The target is a YraN family protein from an Actinomycetes bacterium: MAREHLERLGYRLVARNHRTRLGEIDLIMRTDATLIFVEVKTRRSRYSDAPWDSLHEQKRRQVRRLASAFLSECRLSQSPRNLRFDAIGILLDCQGRLIRLDHIENAF

The starting design was an 86-residue minibinder: QKLLEIFKSFDIDSLKSVEQFRRFIRKLFSVYSPFKKEFQEFLSKYSGEELLTLFRILYILFQSAENEEDAEEILSNYFKFVRNLQ

The two are predicted to dock like this:
Amino acid sequence: MAREHLERLGYRLVARNHRTRLGEIDLIMRTDATLIFVEVKTRRSRYSDAPWDSLHEQKRRQVRRLASAFLSECRLSQSPRNLRFDAIGILLDCQGRLIRLDHIENAF
Amino acid sequence: QKLLEIFKSFDIDSLKSVEQFRRFIRKLFSVYSPFKKEFQEFLSKYSGEELLTLFRILYILFQSAENEEDAEEILSNYFKFVRNLQ
Repeated sequence: MAREHLERLGYRLVARNHRTRLGEIDLIMRTDATLIFVEVKTRRSRYSDAPWDSLHEQKRRQVRRLASAFLSECRLSQSPRNLRFDAIGILLDCQGRLIRLDHIENAF
Repeated sequence: QKLLEIFKSFDIDSLKSVEQFRRFIRKLFSVYSPFKKEFQEFLSKYSGEELLTLFRILYILFQSAENEEDAEEILSNYFKFVRNLQ
């Protein structure tokens, strides 16, 4: 759901569910210039109203540590000029149908 | 150990030229010698805007360092990344 949406917007897949010793990276996408590390949160509730309002410094450091580990292990065909850390929230109804997808650029 | 202090004191927005950046890097490895060879190779291999863009990646990653052990791991990972670009 998140991957396919980003691909329709022109981002290219680099990896998904990439495991490091420090944790898992949900989705890694790119443009020619930017490598984008994406955290995906899925919720099933009609009453969920603010899933992304509690981002803090510890999380910002963690995603960068995961990116550091990924870069040491990967072989990229083209060097990125920038890194970006995004969040995607997916809200589903009780039948699993998409109600809303929220994409927050530079969330971390 | 001084690596983290040097990076925390650095204002990346103050860089106006590639030459200012090269002076910073030479200063950096003059006080923190364990990665001196890697820094010298980095400076000799890349030039102009390439050098600045690669350094911006390192600077972003360094925001995650809380101590010198973190900083050393980040540098080690970074130079592996740079070597694999070929």

The site combined a target helix carrying R61, R64, R65, S68, L71 and S72, a loop running through S79, P80 and R81, and strand residues N82, L83 and F85. The binder's fourth helix laid I57, I60 and L61 against a largely hydrophobic patch around target L83. Binder E66, in the following loop, and D70 and E73, in the fifth helix, paired with target arginines. Further along, binder N77 hydrogen-bonded to target S68, and binder F81 rested on target L71.

All structures and outcomes here were computed rather than measured, with binding judged by scoring the predicted interfaces. Each candidate was built on, and compared with, the best design so far, called the reference.

## Candidate 1: L61Y, Q63W

With L61Y and Q63W, the binder scored far below the starting design. Binder L61 had packed against target A67, S68 and L83, while Q63 only grazed target R61 and R64. The candidate could not be placed reliably, so its new contacts are unknown. Two larger aromatic side chains on the fourth helix may have crowded the interface.

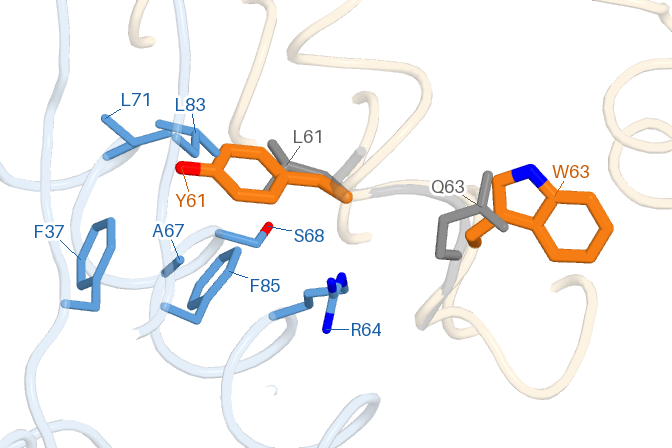
L61Y and Q63W, laid onto the earlier pose near target R64, S68 and L83, with old side chains gray, new ones orange and target residues blue. Throughout, dashed lines are the polar contacts of just the one model drawn; the text goes by what most predictions agree on, which may be fewer bonds.

## Candidate 2: L61V, D70S, K80L

Combining L61V, D70S and K80L gave a much poorer predicted binder, with no dependable pose. Valine shortened the side chain facing target L83, serine removed the charge that had paired with target R65, and leucine replaced a lysine lying against target S72. Any of the three could have been responsible.

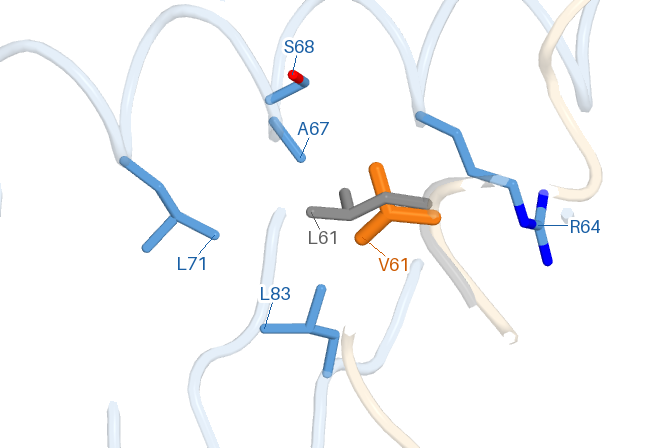
L61V, laid onto the earlier pose beside target A67, S68 and L83.

## Candidate 3: L61D, E66Q

L61D with E66Q also scored far below the reference, and its placement was uncertain. Aspartate brought a charge to a largely nonpolar patch, where shedding water is costly. Glutamine kept the size of binder E66 but lacked the charge for its salt bridge with target R61. Both are plausible liabilities.

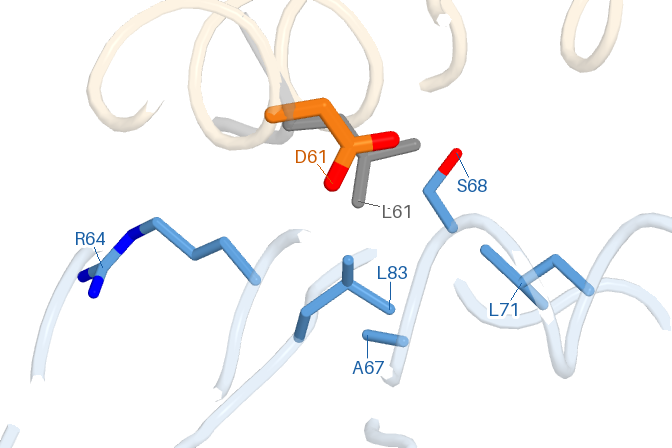
L61D, laid onto the earlier pose near target A67, L71 and L83.

## Candidate 4: L54V, L61Y

Pairing L54V with L61Y produced a far poorer predicted binder, again without a trustworthy pose. Binder L54 had only brushed target S79, which makes the tyrosine the likelier suspect, although shortening L54 could have disturbed the binder's own fold.

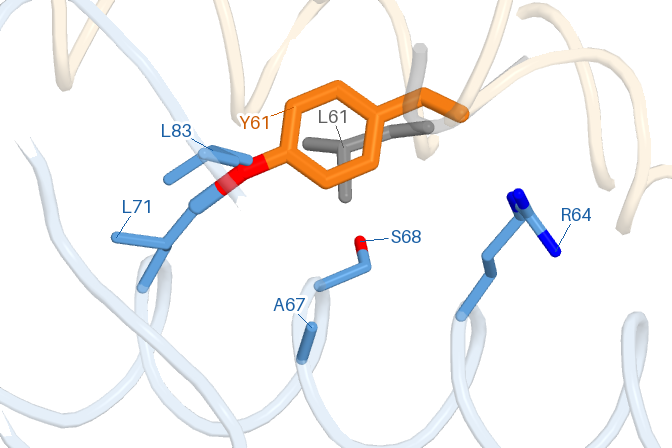
L61Y with target R64, A67, S68, L71 and L83.

## Candidate 5: E66G, N77Y

The candidate carrying E66G and N77Y scored well below the reference, so much so that no reliable pose emerged. Glycine removed the side chain that had paired with target R61. Binder N77 had sat against target S68 and S72, hydrogen-bonding to the former, and a tyrosine ring may have been too large so close to that helix.

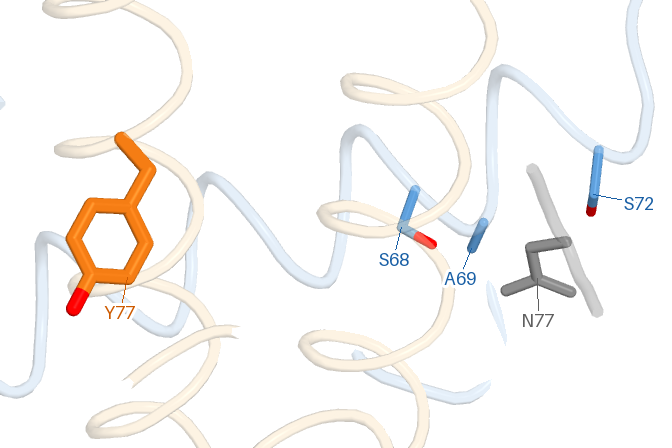
N77Y, laid onto the earlier pose next to target S68, A69 and S72.

## Candidate 6: T53E, I60V, L61Y

Together, T53E, I60V and L61Y scored far below the reference and left the binding mode unresolved. Binder T53 had touched target R81, and I60 had covered target L83 and F85, where valine offers less hydrophobic surface. Tyrosine at binder position 61 had now fared badly with three different sets of partners, suggesting a poor fit, though it was never tested alone.

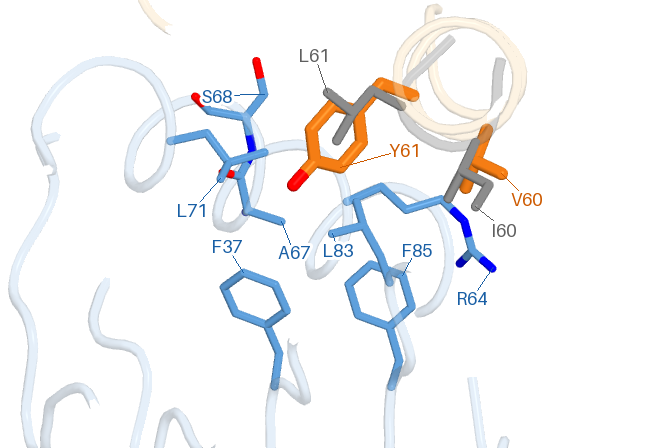
L61Y and I60V, laid onto the earlier pose near target S68, L83 and F85.

## Candidate 7: R56N, L61T, S64A

R56N, L61T and S64A made a better predicted binder. Binder R56 had held no steady target contact, whereas N56 hydrogen-bonded to target N82 and the backbone of target R81. A short amide that both donates and accepts hydrogen bonds suits such partners, and it removed a positive charge near an arginine-rich surface.

Binder T61 kept only the contact with target S68. A64 lay against target R61, R64 and R65 as serine had, and added a backbone hydrogen bond to R65, while binder D70 stopped packing against that arginine. The new hydrogen bonds may explain the gain, but no mutation was isolated. Similarly sized valine had appeared in a much poorer candidate, so a smaller residue at binder position 61 was no guarantee. All three mutations entered the reference.

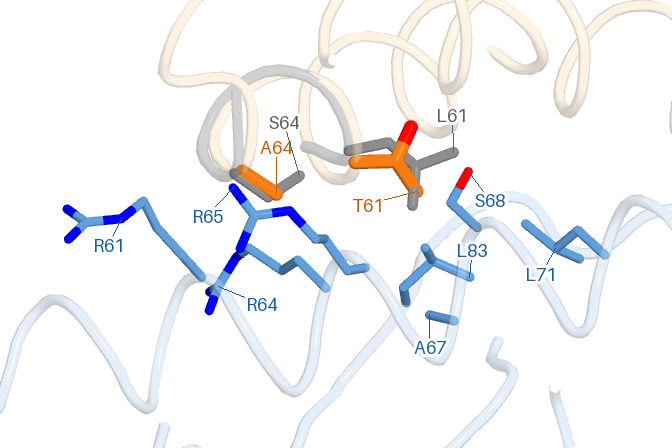
L61T and S64A with target R61, R64, R65, S68 and L83.

## Candidate 8: T53G, A64G

Adding T53G and A64G scored above the new reference. Binder T53 had packed against target R81, and A64 against target R61, R64 and R65; the glycines made only glancing contact with these residues. The contacts do not explain the improvement. Removing side chains may have let the helix settle more comfortably, despite glycine's usual cost to helix stability. Both mutations were carried forward.

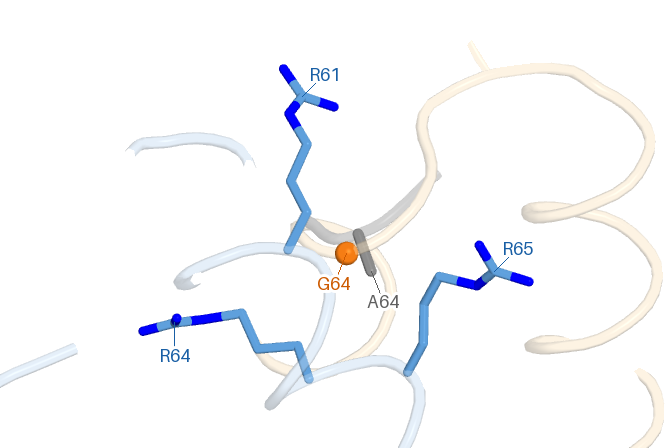
A64G facing target R61, R64 and R65.

## Candidate 9: E49D, Q63E, F81Y

E49D, Q63E and F81Y scored about level with the reference. Neither acid at binder position 49 engaged the target steadily. E63 turned a faint contact into a salt bridge with target R64. Binder F81 had packed on target L71 and P80; Y81 kept L71, exchanged P80 for C74 and L76, and hydrogen-bonded to S79. Binder I57, however, lost touch with target N82. Gains and losses may have cancelled, and the reference stood.

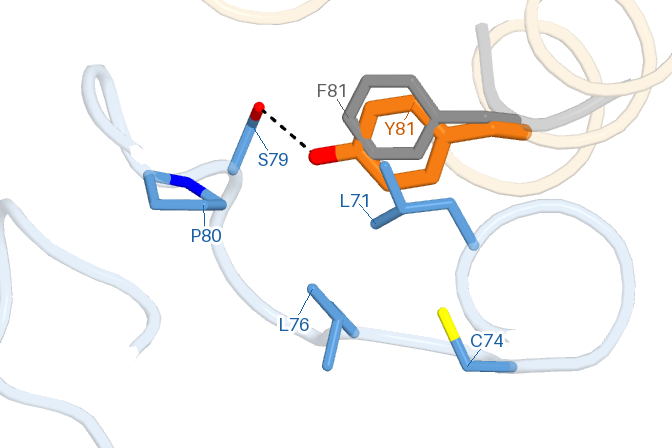
F81Y among target L71, C74, L76, S79 and P80.

## Candidate 10: F81L, L85K

A poorer predicted binder came from F81L and L85K. Binder L81 still reached target L71 but no longer P80, while K85 touched target S79 as leucine had. The aromatic ring probably spanned the two nonpolar residues better, although the added positive charge could also have contributed.

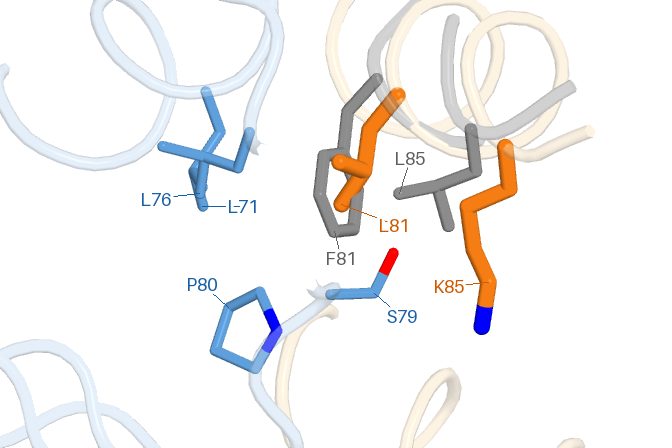
F81L and L85K near target L71, S79 and P80.

## Candidate 11: G64E, N84L

G64E and N84L scored far below the reference, with no credible pose. Binder G64 had just skimmed target R61, R64 and R65, and N84 had lightly touched target S72, C74 and R75. Glutamate might seem a natural partner for three arginines, but there may have been room only for a small residue. The leucine's share in the loss is unknown.

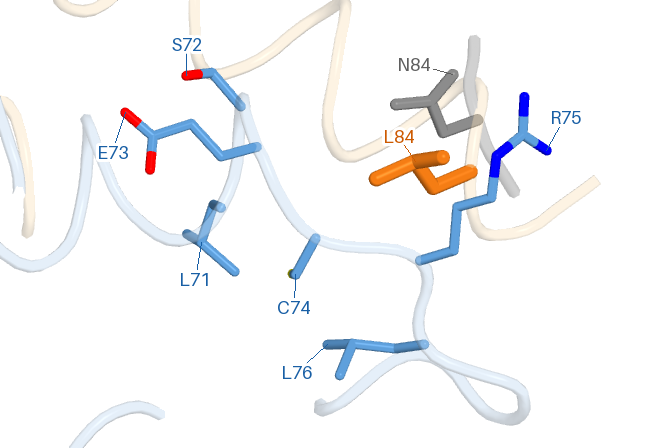
N84L, laid onto the earlier pose near target S72, C74 and R75.

## Candidate 12: E73L, F81E

With E73L and F81E, the design became a much poorer predicted binder that could not be positioned with confidence. In the reference, binder E73 formed a salt bridge with target R21, which leucine cannot do. Glutamate at binder position 81 put a charge where a ring had covered target L71 and P80. Each mutation appears mismatched to its surroundings.

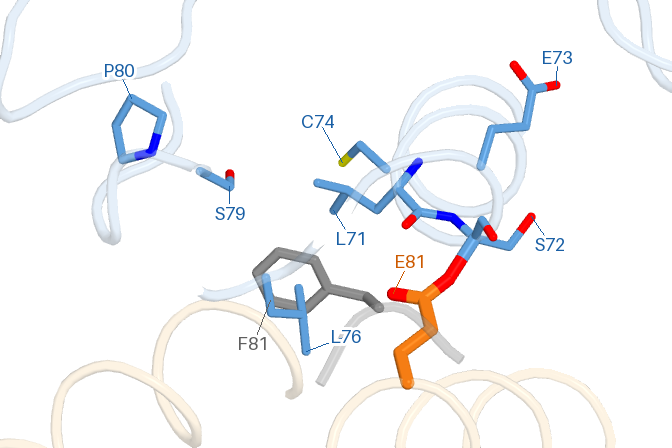
F81E with target L71, L76, S79 and P80.

## Candidate 13: E66K, N84M

The pair E66K and N84M scored far below the reference. Binder E66 had rested against target R61, whereas K66 found no steady partner. The pose shifted, and M84 packed on target R64, well away from the asparagine's former neighbours. Repulsion between the lysine and target arginines may have driven the move, though methionine could have played a part.

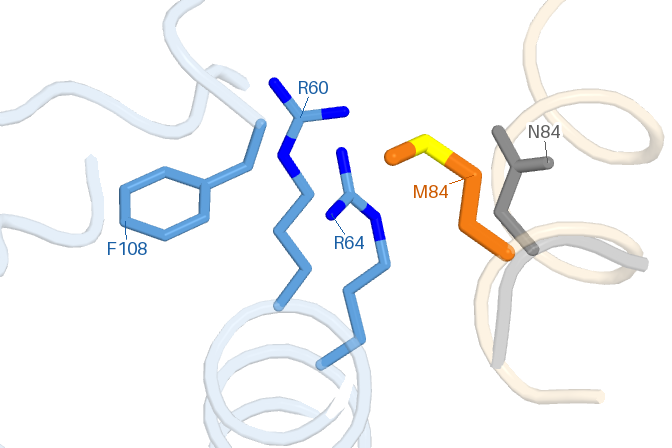
N84M near target R60, R64 and F108, with the old binder laid onto the new pose.

## Candidate 14: N56D, F81Y

N56D with F81Y was a poorer predicted binder than the reference. Binder D56 lost the hydrogen bonds to target R81 and N82, keeping only a faint contact with N82. Y81 packed on target L71 and C74 and hydrogen-bonded to the backbone of P80, while binder I57 lost target P80 and N82. Since F81Y had appeared in a level-scoring candidate, suspicion falls on aspartate, whose side chain cannot donate hydrogen bonds.

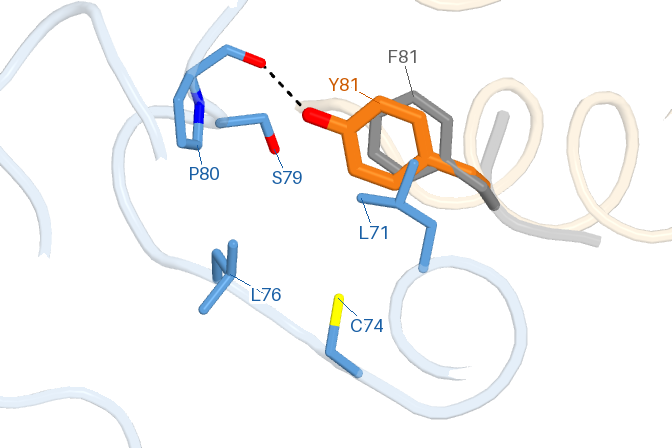
F81Y beside target L71, C74 and P80.

## Candidate 15: E66D, I74Y

The combination of E66D and I74Y scored below the reference. Binder D66 kept the contact with target R61 and added salt bridges to R61 and R65. Where I74 had grazed target R65 and S68, Y74 packed on both and hydrogen-bonded to R65. Binder N84 also gained a hydrogen bond to the backbone of target C74. These added contacts leave the decline unexplained.

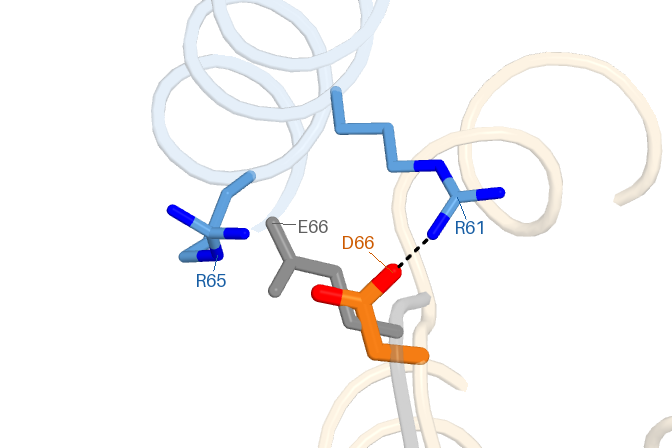
E66D with target R61 and R65.

## Candidate 16: N56T, E73D

N56T and E73D left the score essentially unchanged. Binder T56 only brushed target R81 and N82, losing asparagine's hydrogen bonds, while D73 preserved the salt bridge with target R21. Binder N84 gained contact with target R75, and I57 lost target N82. The hydrogen bonds from binder position 56 therefore seemed dispensable in this combination. The reference was retained.

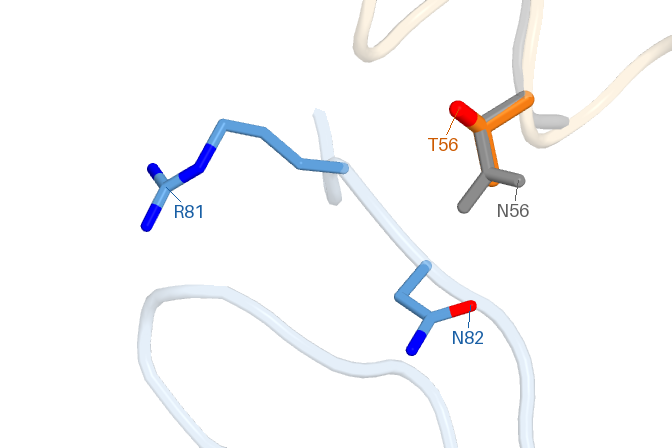
N56T beside target R81 and N82.

## What the predictions favor

The best design was candidate 8, which differed from the start by T53G, R56N, L61T and S64G: QKLLEIFKSFDIDSLKSVEQFRRFIRKLFSVYSPFKKEFQEFLSKYSGEELLGLFNILYITFQGAENEEDAEEILSNYFKFVRNLQ

It scored above the starting design and had a confidently predicted interface.

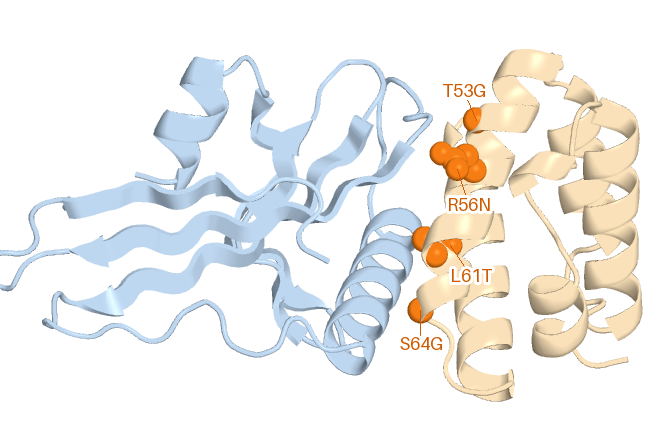
The final complex, with the target pale blue, the binder pale orange and side chains that differ from the start as orange spheres.

The predictions favor hydrophobic side chains at binder positions 57 and 60, covering target P80, L83 and F85, and an aromatic ring at 81 against target L71. They favor a neutral polar residue at binder position 56, beside target R81 and N82, threonine at 61 against target S68, and glycine at 53 and 64. The best design also kept binder N77 bonded to target S68, K80 against target S72 and L85 against target S79. Its acidic E66, D70 and E73 faced target R61, R65 and R21, respectively.

The modelled results argue against tyrosine at binder position 61 or 77, charge at 61 or 81, a long side chain at 64, and removing or reversing the acidic charges. Because mutations always came in groups, these preferences are inferences, and extra contacts alone did not ensure better predicted binding.